Researcher: This site on the HTH-type transcriptional regulator LrpC asks a binder to satisfy a strand's backbone hydrogen bonds while also fitting a mix of greasy and polar side chains.

The target is: MAPAAELDSVDLEILRLLQNDARITNKELAAAVRIAPSTCLDRVARLRSIGVVLGQTIRVDPERLGRPLDALISLRIQPHRRELVDPFVTHVLGLPETRALYNLAGPDDYLVHVSTAGAGDLQRLVLDAFASRDEVSRVHTTLIFQQWAGGPLLPPGAAPPTSGGRTSGSRSGGRVDTE

The starting minibinder is: SEESRQKIKELFLEFLEEALSAYENGEIVEDKKALLLDDDDYTIYSRMYTVNGYPFARVTIDIH

Predicted starting complex, target first:
Amino acid sequence: MAPAAELDSVDLEILRLLQNDARITNKELAAAVRIAPSTCLDRVARLRSIGVVLGQTIRVDPERLGRPLDALISLRIQPHRRELVDPFVTHVLGLPETRALYNLAGPDDYLVHVSTAGAGDLQRLVLDAFASRDEVSRVHTTLIFQQWAGGPLLPPGAAPPTSGGRTSGSRSGGRVDTE
Amino acid sequence: SEESRQKIKELFLEFLEEALSAYENGEIVEDKKALLLDDDDYTIYSRMYTVNGYPFARVTIDIH
């Protein structure tokens, strides 16, 4: 496990910028954090190698992909069927509707975020993929009508950006002319 | 039973469509709770409400 306490202020700003725009080029990133491009490459490579940066993805709009109906599905596993948990996790992660899966310490055992094509699709999914399984004793479906993403994730106590008004290539840094 | 499974299919879908319609039409729903089915195989119940313009809808299937 990589120790978060060994990240310096340059590492934190790299993380902030990458989480806002993963398409930022290394040249732009280096300029924004004011280091040489070769040093920036080494910093990013280290953040990946120690497991802080897990990868890069794009965000998509589920509605425009034909999946406008999201839900949270809470599931209870029967206590005497706990040997089925590993196959159950594999099953859920294999479903094309699954956005995320959480193991919980509450009255239910799992929470699944799904995106579906509509009410009929959600009904089919809940009944065929979850309620049909022998290990499942409760299926609690909560519709998601709106969702928002949080901002960049940084270590606790990280200082807010003092030049936070600056963004790569756009604001107060090198080229924001409203200063 | 197969009969019970068919009934939960119908009731579950009806609730989902009702909740979506209320959301799309901007209806204010004061805490509506319902016991949709309670038989030997299943218990199905639902809850729907609006708080400060934010809708909430859930349906639970308890499997006996």

Modeller: All structures and binding effects here are computed estimates, presumably reasonable but unmeasured. The binder's third strand pairs with the target's Ser137 to Leu143 stretch, while its first helix lies against a target helix.

Researcher: Binder Phe56, on the third strand, grazes target Phe145. True or false: Phe56Trp is predicted to outperform the start.

Modeller: False, they would tie, so the start remains the working design. Tryptophan only brushes target Thr142 and Phe145, probably burying little extra surface.

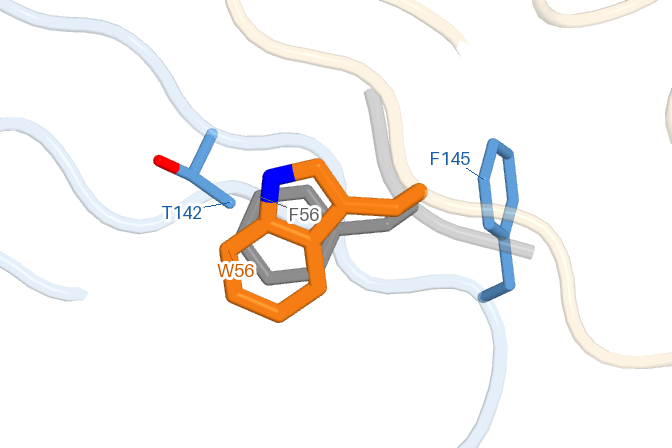
Phe56Trp beside target Thr142 and Phe145, with the old side chain gray, the new one orange and target residues blue. The close-ups each come from a single predicted structure, whose polar contacts are dashed; the text goes by what most predictions agree on, which may be fewer bonds.

Researcher: Neighbouring Pro55 rests on target Phe145. Would Pro55Leu give me a better predicted binder?

Modeller: Yes, and it becomes the working design. Leucine meets the same ring, perhaps fitting it more closely, although binder Ala57 loses its packing against target Leu143.

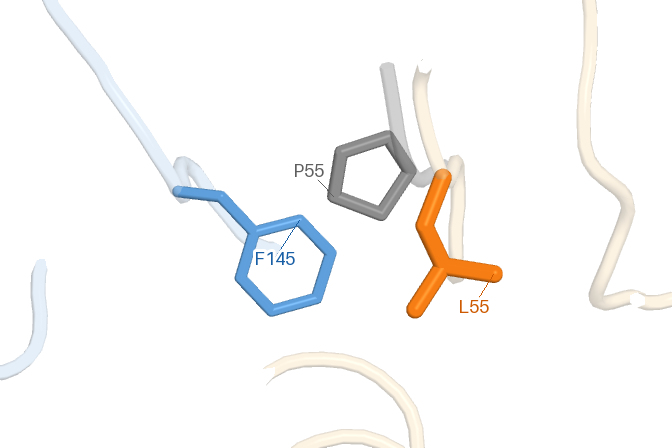
Pro55Leu beside target Phe145.

Researcher: Does Leu55Val, shortening that contact with target Phe145, outperform the working design?

Modeller: No, it is predicted to underperform badly, so leucine stays. Valine still touches Phe145, but binder Leu13 leaves target Gln123. A short side chain branching near the backbone may reach the ring only by shifting the binder.

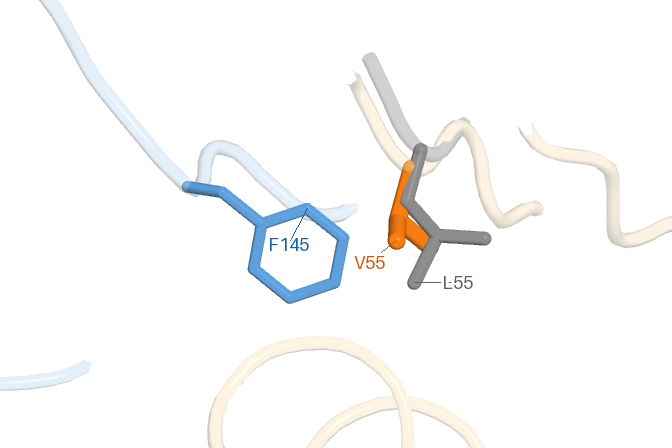
Leu55Val beside target Phe145.

Researcher: Binder Val59 pairs backbones with target Thr141. True or false: Val59Ile would favor binding.

Modeller: False; predicted binding is unaffected, and valine stays. Isoleucine keeps the backbone hydrogen bond, plausibly because both residues suit a strand.

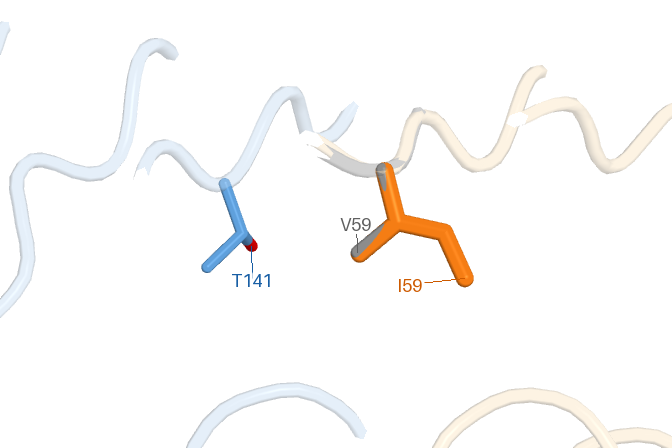
Val59Ile beside target Thr141.

Researcher: On the same strand, Arg58 lies against target His140 and Thr142. Would you call Arg58Pro stronger or weaker?

Modeller: Weaker in the prediction, so it is dropped. Proline touches only His140. Binder Leu20 gains contact with target Leu143, but binder Ala57 loses its backbone bond to Leu143 and its contact with Phe145. Proline's constrained backbone probably distorts the pairing.

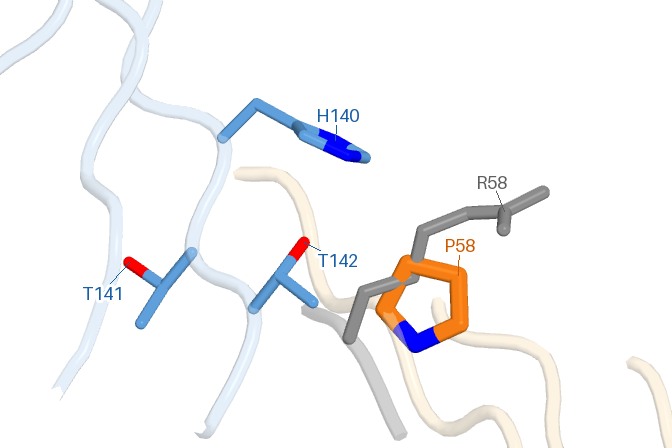
Arg58Pro beside target His140, Thr141 and Thr142.

Researcher: Ala19, in the binder's helix, just reaches target Leu143 and Phe145. What does Ala19Met do to binding?

Modeller: Predicted binding becomes far weaker, and alanine stays. No reliable bound arrangement emerges, so there are no contacts to interpret. Methionine may simply lack room.

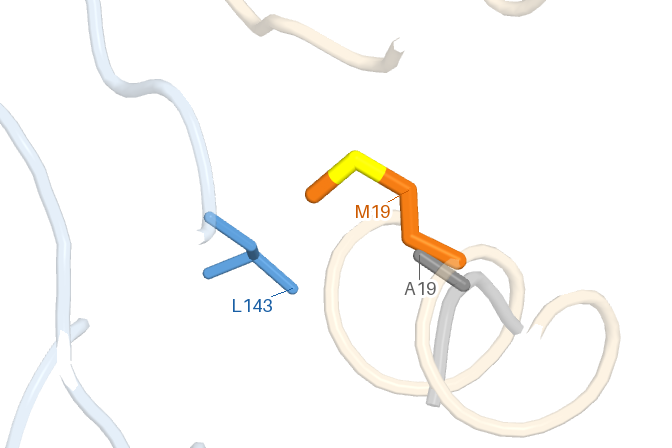
Ala19Met beside target Leu143.

Researcher: The helix's Lys9 touches target Leu127, and its backbone hydrogen-bonds to Gln123. True or false: Lys9Val would beat the working design.

Modeller: False, it is expected to underperform, so lysine stays. Both contacts persist and do not explain the loss. Valine's poor fit to helices or the missing charge might.

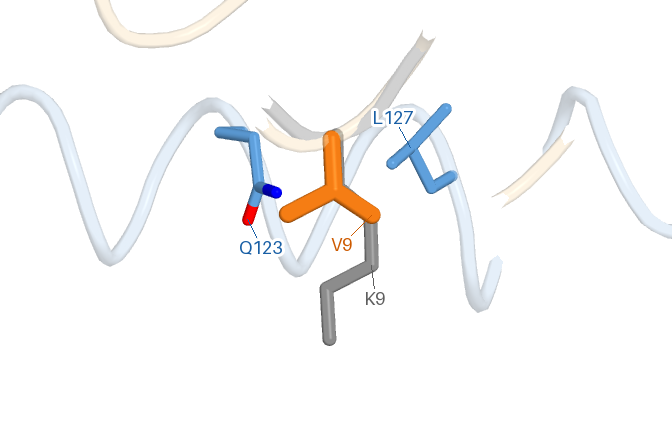
Lys9Val beside target Gln123 and Leu127.

Researcher: Back at binder Arg58, against target His140 and Thr142, would ordering Arg58Glu give me a better binder?

Modeller: Yes, by prediction, and it is carried forward. Glutamate leaves Thr142 but touches and hydrogen-bonds to His140. Binder Lys9 and Ala57 also settle against target Gln123 and Leu143, respectively. A carboxylate may suit the histidine better, though arginine also bonds to it in the starting design.

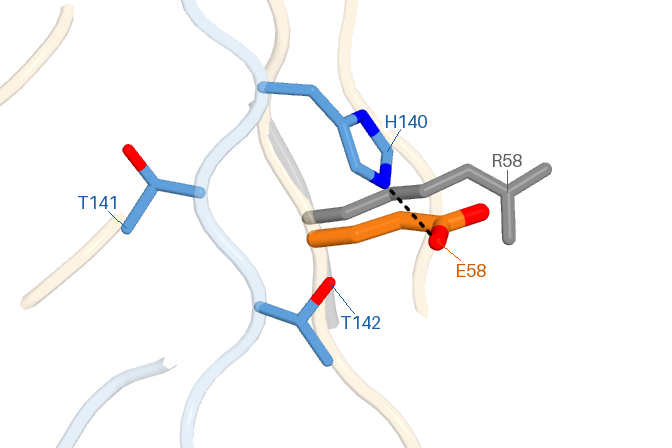
Arg58Glu beside target His140, Thr141 and Thr142.

Researcher: Leu20, on the binder's helix, meets target Leu69. Does Leu20Tyr outperform the working design?

Modeller: No, its computed binding is much worse, so leucine stays. Tyrosine adds target Leu143 and Phe145, and binder Phe12 reaches target Leu122. However, binder Lys9 and Glu58 lose their hydrogen bonds, and Leu13 leaves target Gln123. The bulky ring may lever the interface out of alignment.

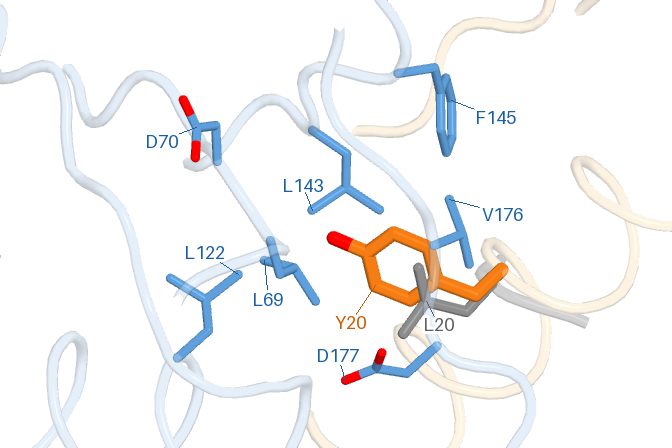
Leu20Tyr among target residues including Leu69, Leu122, Leu143 and Phe145.

Researcher: Binder Leu55 still sits on target Phe145. True or false: Leu55Phe would favor binding.

Modeller: False; modelled binding is about the same, and leucine stays. Phenylalanine keeps that contact, while binder Lys9 stops packing against target Gln123. Taken with proline and valine, this suggests reach matters more than aromaticity.

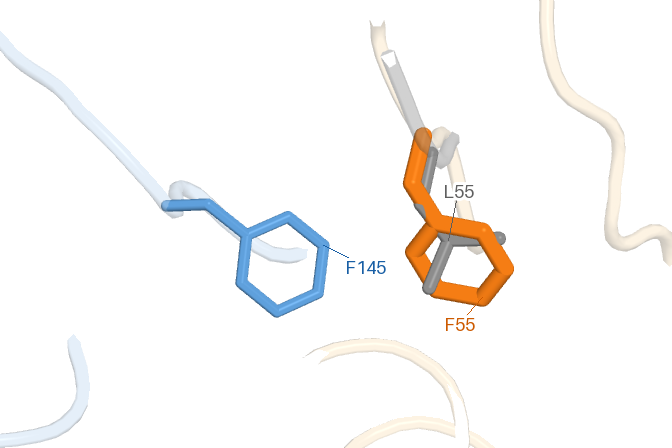
Leu55Phe beside target Phe145.

Researcher: Tyr45, on the binder's second strand, hydrogen-bonds to target Arg138. Is Tyr45Asp stronger or weaker?

Modeller: Neither; the prediction is comparable, so tyrosine stays. Aspartate makes no lasting target contact, and binder Lys9 again loses its packing on target Gln123. The tyrosine's bond seems dispensable, perhaps because binder Asp62 already pairs with Arg138.

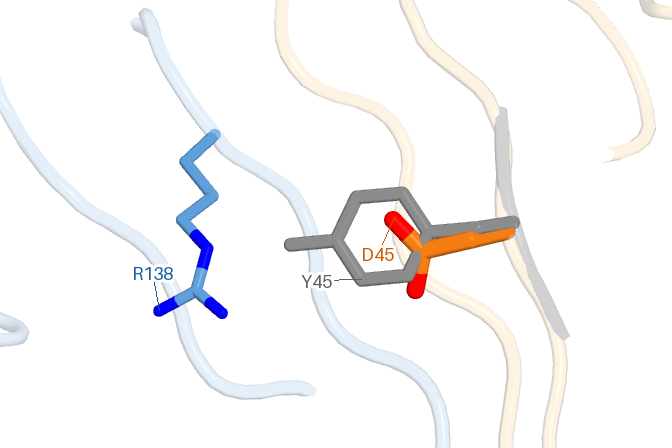
Tyr45Asp beside target Arg138.

Researcher: The binder helix's Leu16 nestles among target Ala119, Leu122, Gln123 and Leu143. What consequence does Leu16Val have?

Modeller: Predicted binding becomes stronger, and valine joins the working design. It keeps all those partners except Gln123, against which binder Lys9 also stops packing, while binder Phe12 gains Leu122. The smaller side chain may let the helix seat more comfortably.

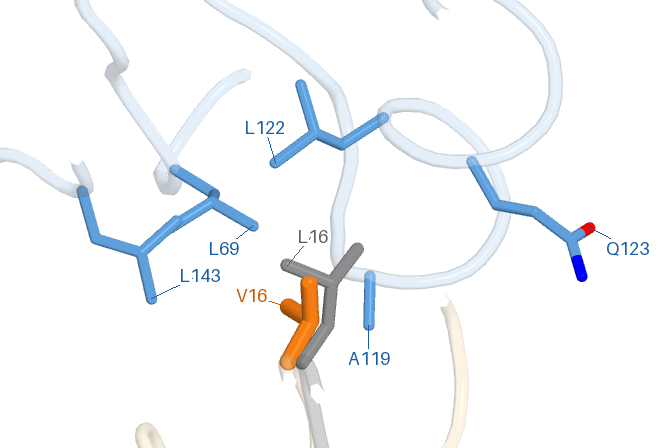
Leu16Val among target Leu69, Ala119, Leu122, Gln123 and Leu143.

Researcher: Thr60, on the binder's pairing strand, touches target Arg138 and His140, hydrogen-bonding to the latter. True or false: Thr60Tyr would outperform the working design.

Modeller: False, it is predicted to underperform, so threonine stays. Tyrosine makes the same contacts, leaving the cause unclear; its bulk may be harder to accommodate.

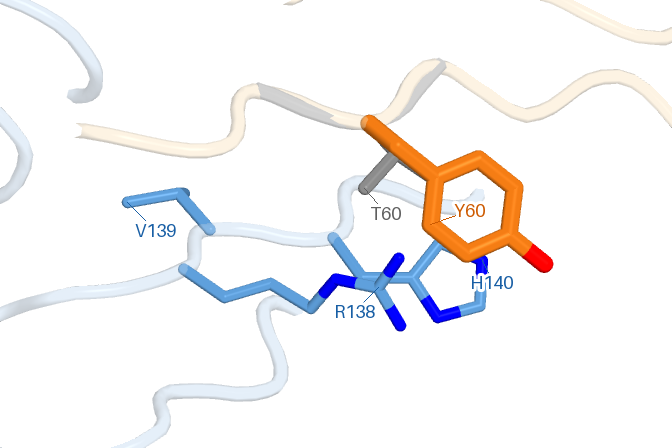
Thr60Tyr beside target Arg138, Val139 and His140.

Researcher: Binder Lys9 retains its contact with target Leu127 and backbone bond to Gln123. Would Lys9Leu give me a better binder?

Modeller: No, a far worse one by prediction, so lysine stays. Leucine keeps both and adds packing against Gln123, but binder Arg5 loses its bond to the Leu127 backbone, and Val16 leaves target Leu122. Leucine suits helices, so the fault it shares with valine may be the loss of lysine's flexible, charged side chain.

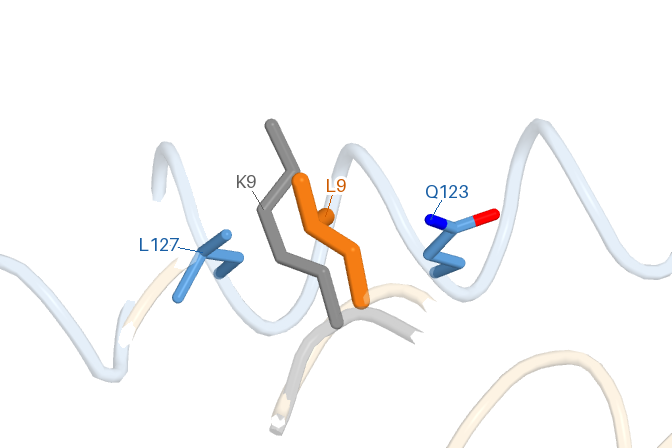
Lys9Leu beside target Gln123 and Leu127.

Researcher: Gln6, on the binder's helix, has no persistent target partner. Does the Gln6Glu variant outperform the working design?

Modeller: No, they are expected to perform alike, and glutamine stays. Glutamate also finds no partner, so its charge probably matters little.

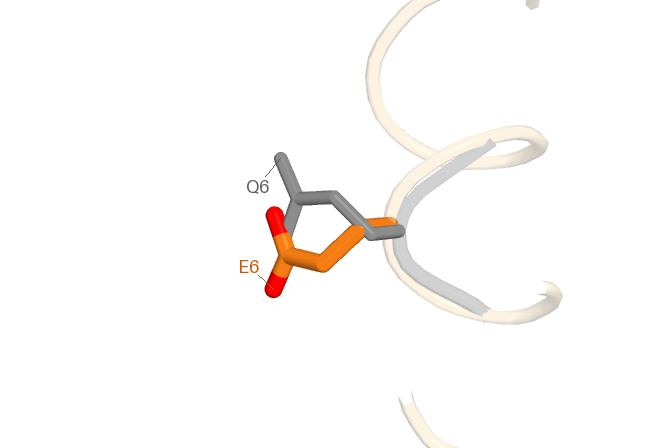
Gln6Glu, with no target residue near enough to draw.

Researcher: Further along that helix, Tyr23 leans on target Phe145. True or false: Tyr23Phe would favor binding.

Modeller: False; computed binding is essentially unchanged, and tyrosine stays. Phenylalanine preserves the contact, suggesting the ring suffices without the hydroxyl.

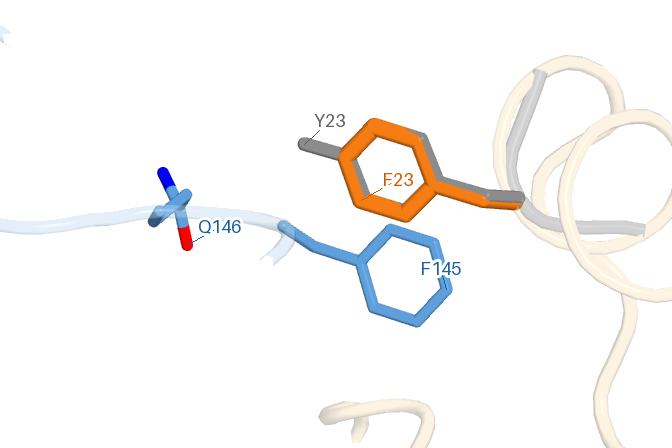
Tyr23Phe beside target Phe145 and Gln146.

Researcher: Which variant ranks best overall?

Modeller: The one carrying the mutations Pro55Leu, Arg58Glu and Leu16Val. It is predicted to bind far better than the start, with a confidently modelled interface.

Its sequence is: SEESRQKIKELFLEFVEEALSAYENGEIVEDKKALLLDDDDYTIYSRMYTVNGYLFAEVTIDIH

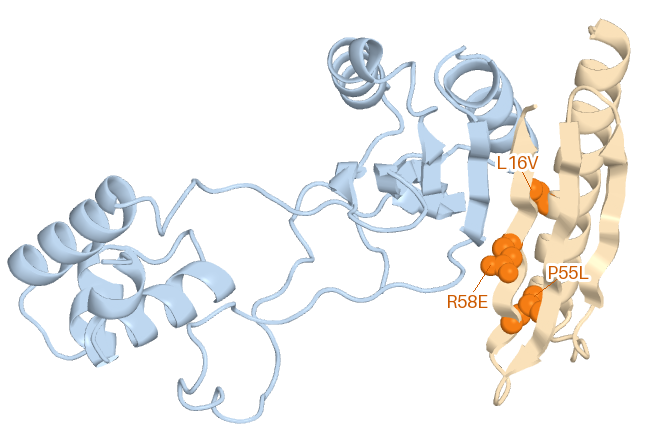
The final complex, with the target pale blue, the binder pale orange and side chains differing from the start as orange spheres.

Researcher: What does this target want from a binder?

Modeller: The predictions favor a regular strand, with binder Ala57, Val59, Ile61 and Ile63 bonded to the target's backbone. Along it, they favor glutamate at 58 and compact threonine at 60 facing target His140, and leucine or phenylalanine at 55 against target Phe145. On the helix, they favor small hydrophobic residues at 16 and 19, leucine at 20 and lysine at 9, with either aromatic ring tried at 23.

Binder Ile8, Phe12 and Leu13 cover the target's helix, while Arg5 and Asp62 form salt bridges to target Asp128 and Arg138, though no variant tests these positions. The predictions argue against proline at 58, valine at 55, greasy replacements at 9, and extra bulk at 19, 20 or 60.